User: The target is a RidA family protein from Alphaproteobacteria.

Target sequence: MVKRLNFPDIIDSDAPFTSVVVDDRYVFMAGVVAADTAVGQALLGDIAAETREVMETIGKLLGKIDLSMSDIVRVDVHLTDIKQMDAMNRVYGTFFEADAYPARTCVQSEGLYGGSLIEVTCVARLSTG

Starting antibody Fv, numbered sequentially along each chain: VH: EVQLVESGGGLVQPGGSLRLSCAASGFTVNSYSVHWVRQAPGKGLEWVGLIFLPRGYTIYDPKFQDRATISADNSKNTAYLQMNSLRAEDTAVYYCARIENGAFTYWGQGTLVTVSS VL: DIQMTQSPSSLSASVGDRVTITCRASRDVEKLLNWYQQKPGKAPKVLIYYADELAEGVPSRFSGSGSGTDYTLTISSLQPEDFATYYCLQLSEMPFTFGQGTKVEIK

Computed backbone of the complex, before any changes:
């Protein structure tokens, strides 16, 4: 049975999406931008701070379902400026073990919600039972 | 070179209003949140609030929300802090600041507001 | 609001001394904590970001440490230019809040 979960204490939105969708073995997460949180809105314009806020928000959402960053298997990253990828990577990489990075695509996008510089979308895998 | 310059401070009577300016150079106010921080004489630092101009996001410390308005004008590359219903305890140096690497790396030199009868 | 409590409020020290300043948050701030130095009549200057990262141009005698609710700024060998007031700032939750400050004075 598919579970559709929102956690307004982490991301409070009335837009038509679900933050976390759980289906059998996989967890599909809505894309996260810095503008999704009040702290993130205060940090807009700084790629390092936006990346850290986005990745910490993803970690908090996973924590709500007893998962961690190590359960992520797929990541899609959208940047408004691909030249900022190295700066983004320096922060992004601190959230994973070096020999356990998830599969990733990183592309440039024309614009992201709320004036954010980065959006991250994740798929995690449930621990087997 | 990133620079922030505050202006508009001065003497104001209790109950009065004042509008402070923060002129930016080396970056555009349309790309970064601009913050206001104040410091009463001999006292500590106090965050007032911010604006992110492209979305009109404004966030205030609740202490100031009923009497402060932060705005910005991209054509002048300037942010503003409007304070109303001023009291003696609002006497302070007011700074604008910008974040880099998750910290207030850039500050103006501040502008003094004195609220006195 | 997250309350930030610095200890001590003031201290006297001699050049060459090791100085330790602590900052305690009322809730976990997840290392989203900065340290600033302020000299009289000047704007604050960032020393440390993300609890333990030294800002560009800051001397290596400054260091930060901590996690959760407890954070420390250390000056390993105090220099004449280090007599100032030091502030912590949390950026984990809105509103952003500073500690009350620690004044470091010549003994």

Advisor: All structures and binding changes here are computed predictions, with no measurement to confirm them.

User: Is heavy Tyr57Arg harmful or helpful?

Advisor: Very harmful, the prediction says. Heavy Tyr57 rests against target Gln41 and Leu44, whereas the mutant has no reliable bound structure. A flexible, charged side chain is probably a poor substitute for a flat ring beside leucine. The starting design stays.

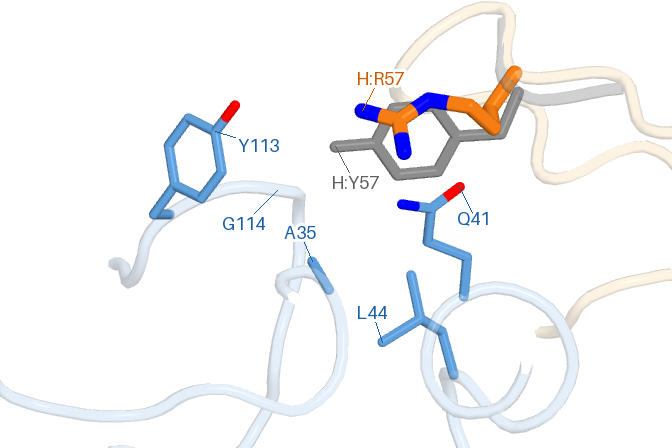
Heavy Tyr57Arg near target Gln41 and Leu44, with the old side chain gray, the new one orange and target residues blue. Only one of the repeated predictions is pictured each time, with dashes for its possible hydrogen bonds; the discussion ignores those that don't recur across predictions.

User: Tell me whether the mutant with heavy Gly102Arg and light Glu30Lys gains or loses affinity.

Advisor: It is predicted to lose a great deal, so neither edit is kept. Originally, the heavy Gly102 backbone hydrogen-bonds to target Asp46, and light Glu30 sits near the like-charged target Glu56. The mutant cannot be placed with confidence. Arginine may be repelled by nearby target Arg52, but the two edits cannot be judged separately.

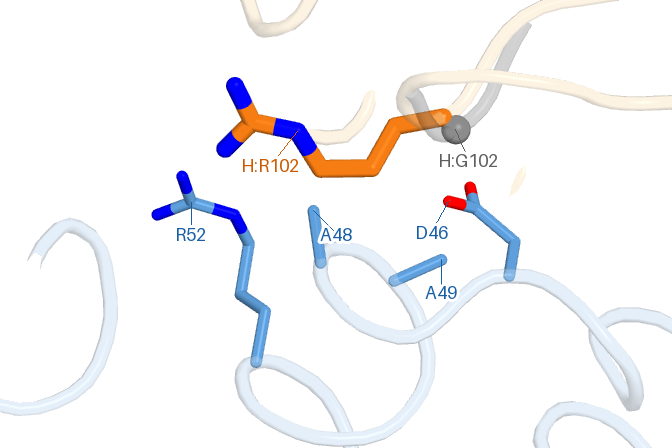
Heavy Gly102Arg, laid onto the earlier design's pose, near target Asp46, Ala48, Ala49 and Arg52.

User: How does heavy Phe52Tyr with light Ser92Tyr look for binding?

Advisor: Poor; predicted binding deteriorates sharply, and both are dropped. Heavy Phe52 lies against target Leu44 and Gly115, while light Ser92 only grazes target Val39. Both edits add bulk, but without a trustworthy model of the complex, the cause is unclear.

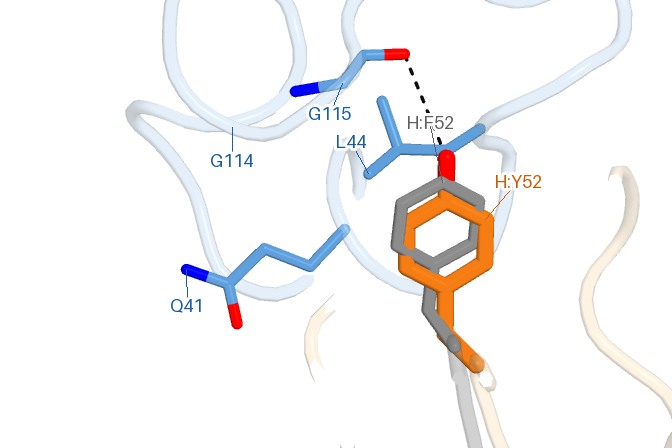
Heavy Phe52Tyr near target Leu44, Gly114 and Gly115.

User: If heavy Ser33Thr were the only difference from the best design so far, would binding remain the same?

Advisor: No, it is predicted to increase greatly. Serine in this CDR-H1 position hydrogen-bonds to the backbone of target Gln41. Threonine bonds to the backbone of target Ala42 instead, packs against Ala42 and Leu44, and keeps the backbone-to-backbone bond with Leu44. Its extra methyl group plausibly fills space while the hydroxyl stays useful. Elsewhere, light Glu53 gains a salt bridge to target Arg52, and heavy Ile59 loses its packing on target Ala38. This becomes the best design so far.

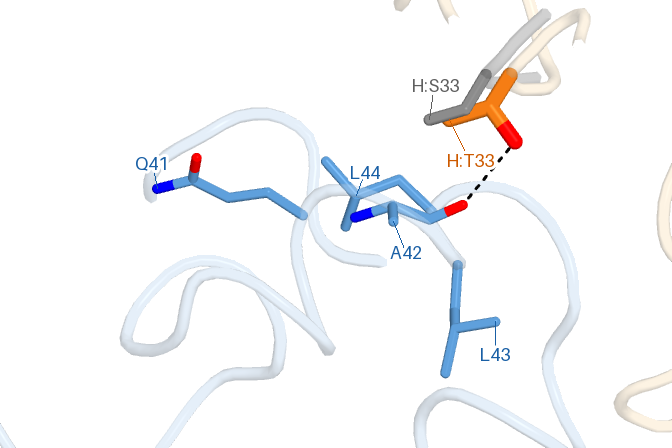
Heavy Ser33Thr beside target Gln41, Ala42 and Leu44.

User: Explain whether the heavy Tyr57Phe mutant gains or loses affinity compared with the best design so far.

Advisor: It loses predicted affinity. Both rings lie against target Gln41 and Leu44, so the contacts do not explain the loss. The hydroxyl may suit this partly polar setting, and tyrosine stays.

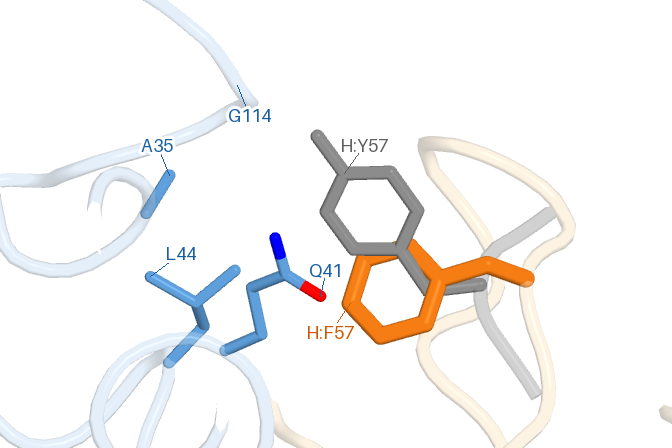
Heavy Tyr57Phe beside target Gln41 and Leu44.

User: Will heavy Phe52Ser let the binder engage the target more strongly?

Advisor: No, less strongly in the model. Serine gains a hydrogen bond to target Gln41 but gives up the ring's packing on Leu44 and Gly115. Heavy Thr33 and Tyr57 also lose their packing on target Leu44, and Thr33 shifts its hydrogen bond from target Ala42 back to Gln41. The ring seems to support its neighbors, and it is retained.

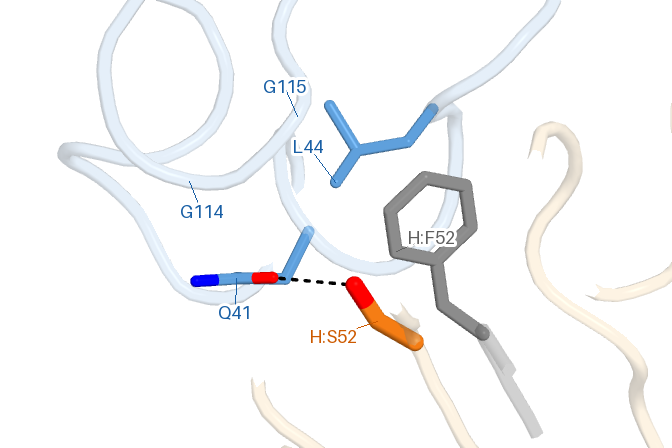
Heavy Phe52Ser near target Gln41, Leu44 and Gly115.

User: Is heavy Arg55Gln with light Met94Leu harmful or helpful?

Advisor: Helpful, by prediction. Heavy Arg55 touches target Gly114, and the neutral glutamine covers both Gly114 and Gly115. Light Leu94 keeps methionine's contacts with target Ala38 and Val39, though not Ala42, and the salt bridge from light Glu53 to target Arg52 disappears. A better fit on the glycine loop or a less flexible hydrophobic side chain could be responsible. Neither edit can take sole credit, and both enter the best design so far.

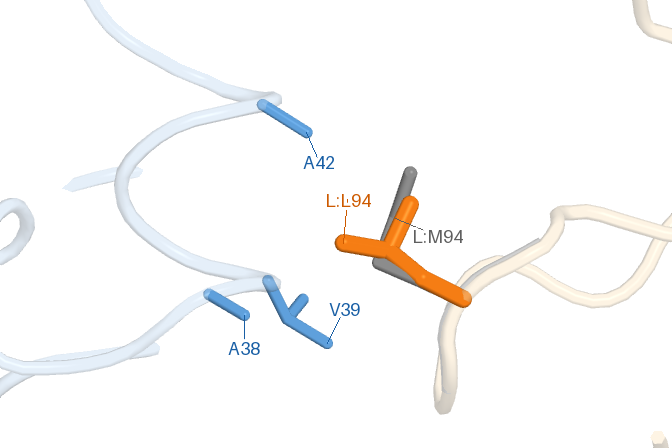
Light Met94Leu beside target Ala38, Val39 and Ala42.

User: Tell me whether the mutant with heavy Phe52Tyr and heavy Glu100Phe gains or loses affinity.

Advisor: Neither; predicted affinity is about the same, and the pair is not adopted. Tyrosine preserves the packing on target Leu44 and Gly115 and adds a hydrogen bond to the Gly115 backbone. Heavy position 100 only brushes target Asp46 with either side chain. Tyrosine thus seems tolerable here, which casts suspicion on light Ser92Tyr in the earlier pair, although the surrounding design has since changed.

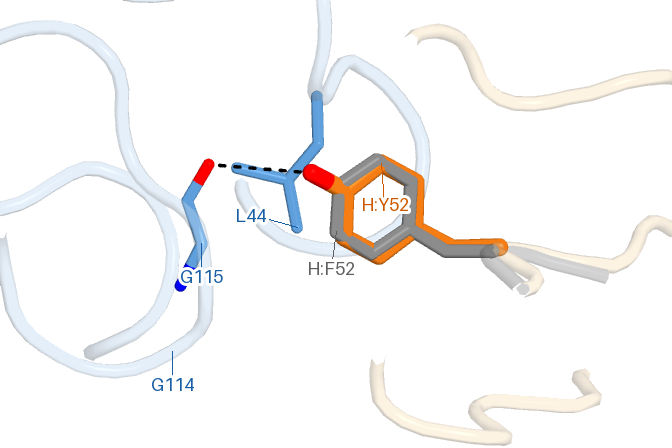
Heavy Phe52Tyr beside target Leu44, Gly114 and Gly115.

User: How does heavy Ile59Glu look for binding?

Advisor: Unremarkable, with predicted binding roughly unchanged. Isoleucine only skims target Ala38, Gln41 and Ala42, and glutamate makes no lasting contact. Heavy Tyr57 slips off target Leu44 and light Leu94 off target Val39, at little apparent cost. The position looks peripheral, and isoleucine stays.

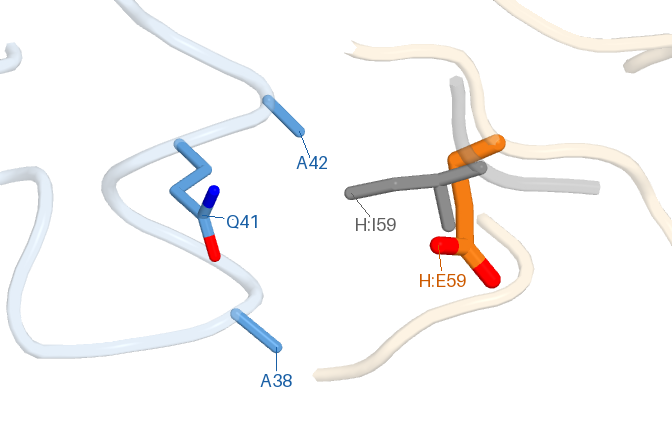
Heavy Ile59Glu near target Ala38, Gln41 and Ala42.

User: If heavy Tyr32Ser and light Ser92Arg were the only differences from the best design so far, would binding remain the same?

Advisor: No, it is expected to decrease. Light Arg92 forms a salt bridge with target Glu53 but approaches the like-charged target Lys60. Heavy Ser32 lacks tyrosine's packing on target Gly45, heavy Thr33 loses its packing and backbone bond with target Leu44, and heavy Gln55 leaves target Gly114. New contacts with target Gln41 and Val39 apparently fail to compensate. Either edit could contribute, and both are discarded.

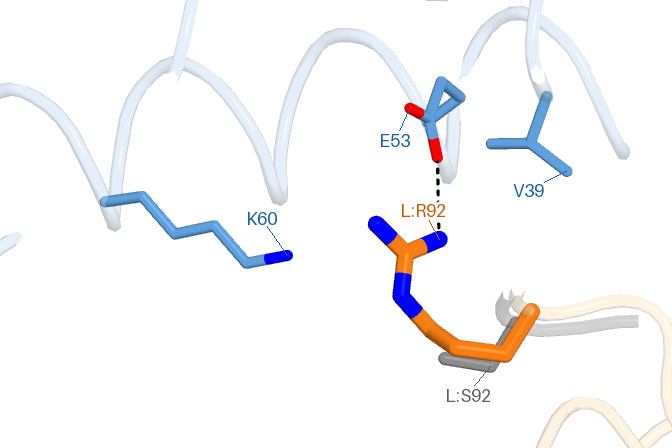
Light Ser92Arg near target Val39, Glu53 and Lys60.

User: Explain whether the light Ser92Asp mutant gains or loses affinity compared with the best design so far.

Advisor: Neither; computed affinity is about level. Aspartate, like serine, hardly reaches target Val39. A salt bridge between light Glu30 and target Lys60 is lost without evident penalty. This edge position seems to accept a small side chain while gaining little from it, so serine remains.

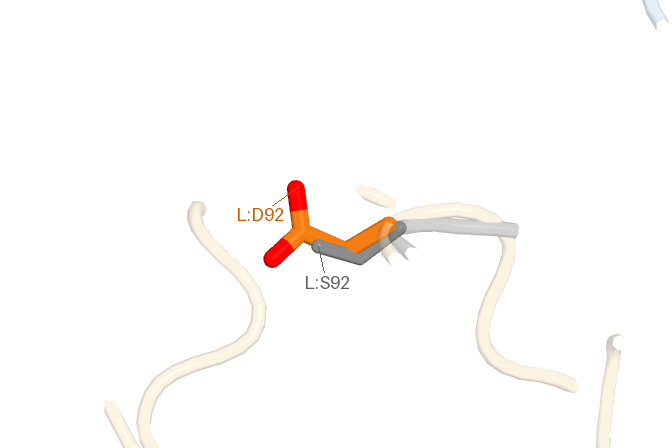
Light Ser92Asp, with no target residue close enough to be drawn.

User: Will heavy Tyr32Thr let the binder engage the target more strongly?

Advisor: No, far less strongly by prediction, so tyrosine stays. Threonine makes only glancing contact with target Leu44 and Gly45. Packing is also lost between heavy Thr33 and target Ala42, heavy Gln55 and target Gly114, and light Leu94 and target Val39. Glycine leaves its backbone exposed for a ring to lie on, and that contact probably steadies the wider interface. This single edit suggests that losing the ring also hurt the Tyr32Ser pair.

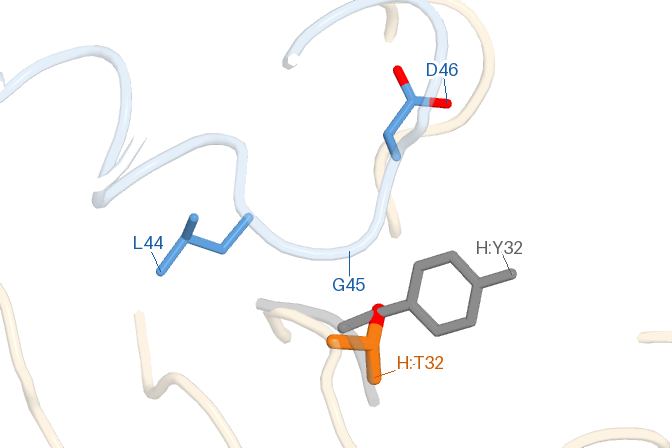
Heavy Tyr32Thr near target Leu44, Gly45 and Asp46.

User: Is heavy Phe52Ser harmful or helpful in the present best design so far?

Advisor: Harmful again, according to the prediction, and it is not kept. This time serine merely grazes target Gln41 and Leu44. Heavy Thr33 gains a hydrogen bond to the target Leu44 backbone, but loses its packing there and its bond to target Ala42. In both backgrounds, removing the ring disturbs that threonine.

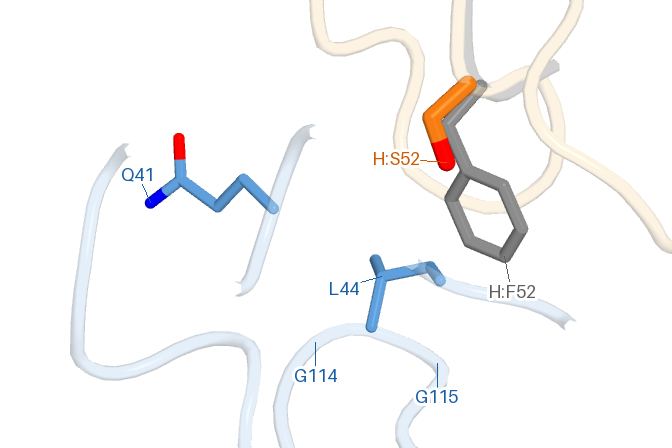
Heavy Phe52Ser near target Gln41, Leu44 and Gly115.

User: Tell me whether the heavy Phe52Met mutant gains or loses affinity.

Advisor: It loses heavily in the prediction. Methionine still reaches target Leu44 but misses Gly115. Heavy Thr33 and Tyr57 lose their packing on target Leu44, and Thr33 its bond to target Ala42. Hydrophobicity alone seems insufficient without the ring's shape, though the contacts do not show why methionine costs more than serine. Phenylalanine stays.

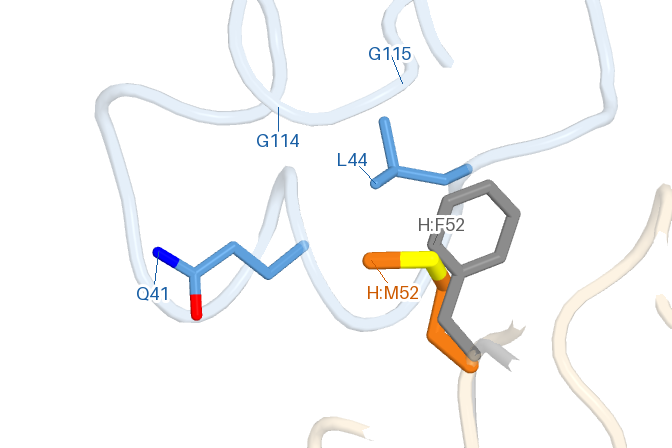
Heavy Phe52Met near target Leu44, Gly114 and Gly115.

User: How does heavy Gly102Glu look for binding?

Advisor: Promising: predicted binding improves. This CDR-H3 position keeps its backbone hydrogen bond to target Asp46, while the new side chain lies along target Ala48, Ala49 and Arg52 and forms a salt bridge with that arginine. There is evidently room for a side chain, and the charge pairing may explain why glutamate fares better than the earlier double mutant with arginine here. This becomes the best design so far.

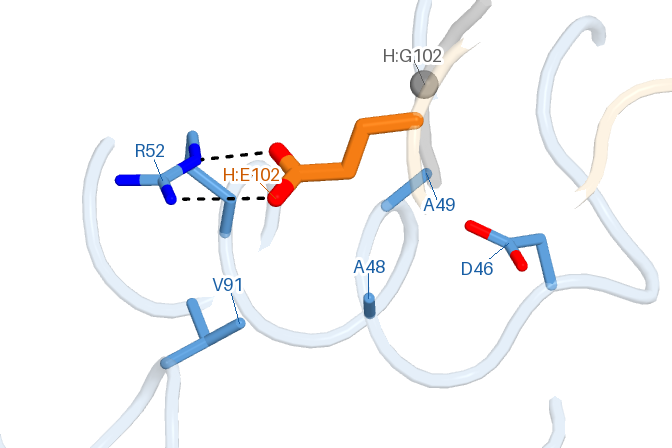
Heavy Gly102Glu beside target Asp46, Ala48, Ala49 and Arg52.

User: If light Leu94Val were the only difference from the best design so far, would binding remain the same?

Advisor: Yes, it is predicted to remain about the same. Leucine in this design touches target Ala38, Val39 and Ala42, and the shorter valine reaches only Ala38. Light Phe96 picks up contact with target Val39, perhaps making up the difference. Leucine is retained.

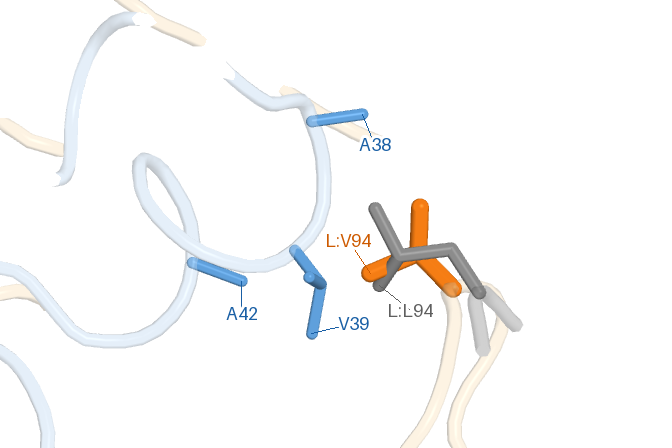
Light Leu94Val near target Ala38, Val39 and Ala42.

User: Explain whether the mutant with light Leu94Val and light Phe96His gains or loses affinity compared with the best design so far.

Advisor: It loses predicted affinity, so both are dropped. Valine again reaches only target Ala38, and histidine just brushes target Val39 and Ala42, giving up phenylalanine's packing on Ala42. Since valine alone is neutral, histidine is the likely cause, at least in this pairing. Its smaller, more polar ring probably suits this nonpolar helix face less well.

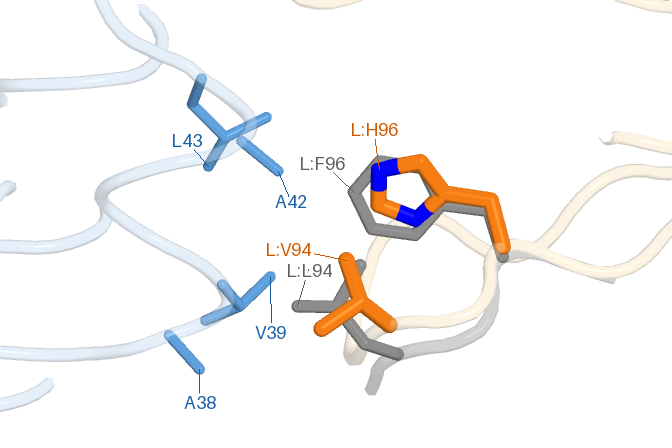
Light Leu94Val and Phe96His near target Ala38, Val39 and Ala42.

User: Which design is best overall?

Advisor: The one carrying heavy Ser33Thr, Arg55Gln and Gly102Glu with light Met94Leu. It is predicted to bind far better than the start, and its interface is modelled with confidence.

Final sequence: VH: EVQLVESGGGLVQPGGSLRLSCAASGFTVNSYTVHWVRQAPGKGLEWVGLIFLPQGYTIYDPKFQDRATISADNSKNTAYLQMNSLRAEDTAVYYCARIENEAFTYWGQGTLVTVSS VL: DIQMTQSPSSLSASVGDRVTITCRASRDVEKLLNWYQQKPGKAPKVLIYYADELAEGVPSRFSGSGSGTDYTLTISSLQPEDFATYYCLQLSELPFTFGQGTKVEIK

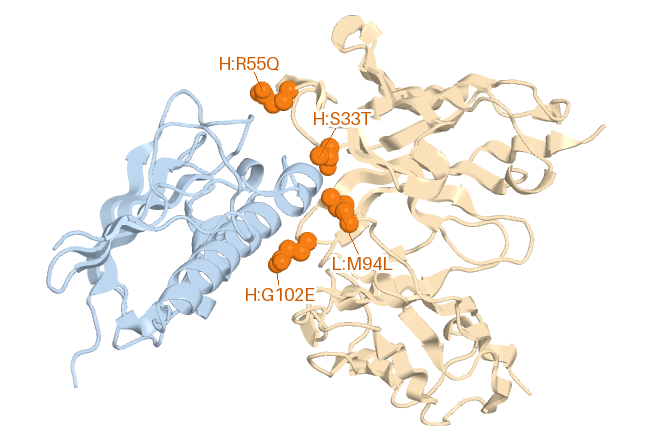
The whole final complex, with the target pale blue, the binder pale orange and side chains that differ from the start as orange spheres.

User: What does this target want from a binder?

Advisor: The predictions favor a close fit around target residues 41 to 46. Threonine at heavy 33 combines backbone hydrogen bonds with packing on target Ala42 and Leu44. Rings surround it: tyrosine at heavy 32 over target Gly45, phenylalanine or perhaps tyrosine at heavy 52 over target Leu44 and Gly115, and tyrosine at heavy 57 against target Gln41 and Leu44.

They also favor glutamate at heavy 102 facing target Arg52, with the CDR-H3 backbone bonded to target Asp46. The target's Ala38, Val39 and Ala42 patch suits leucine or valine at light 94 and phenylalanine at light 96. Glutamine at heavy 55 is supported only together with light Leu94.

The predictions argue against replacing those rings with small, flexible or more polar side chains, and against removing the hydroxyl of heavy Tyr57. Arginine at heavy 102 and bulky residues at light 92 are suspect, though seen only in double mutants. Acidic edits at heavy 59 and light 92 bring no predicted gain.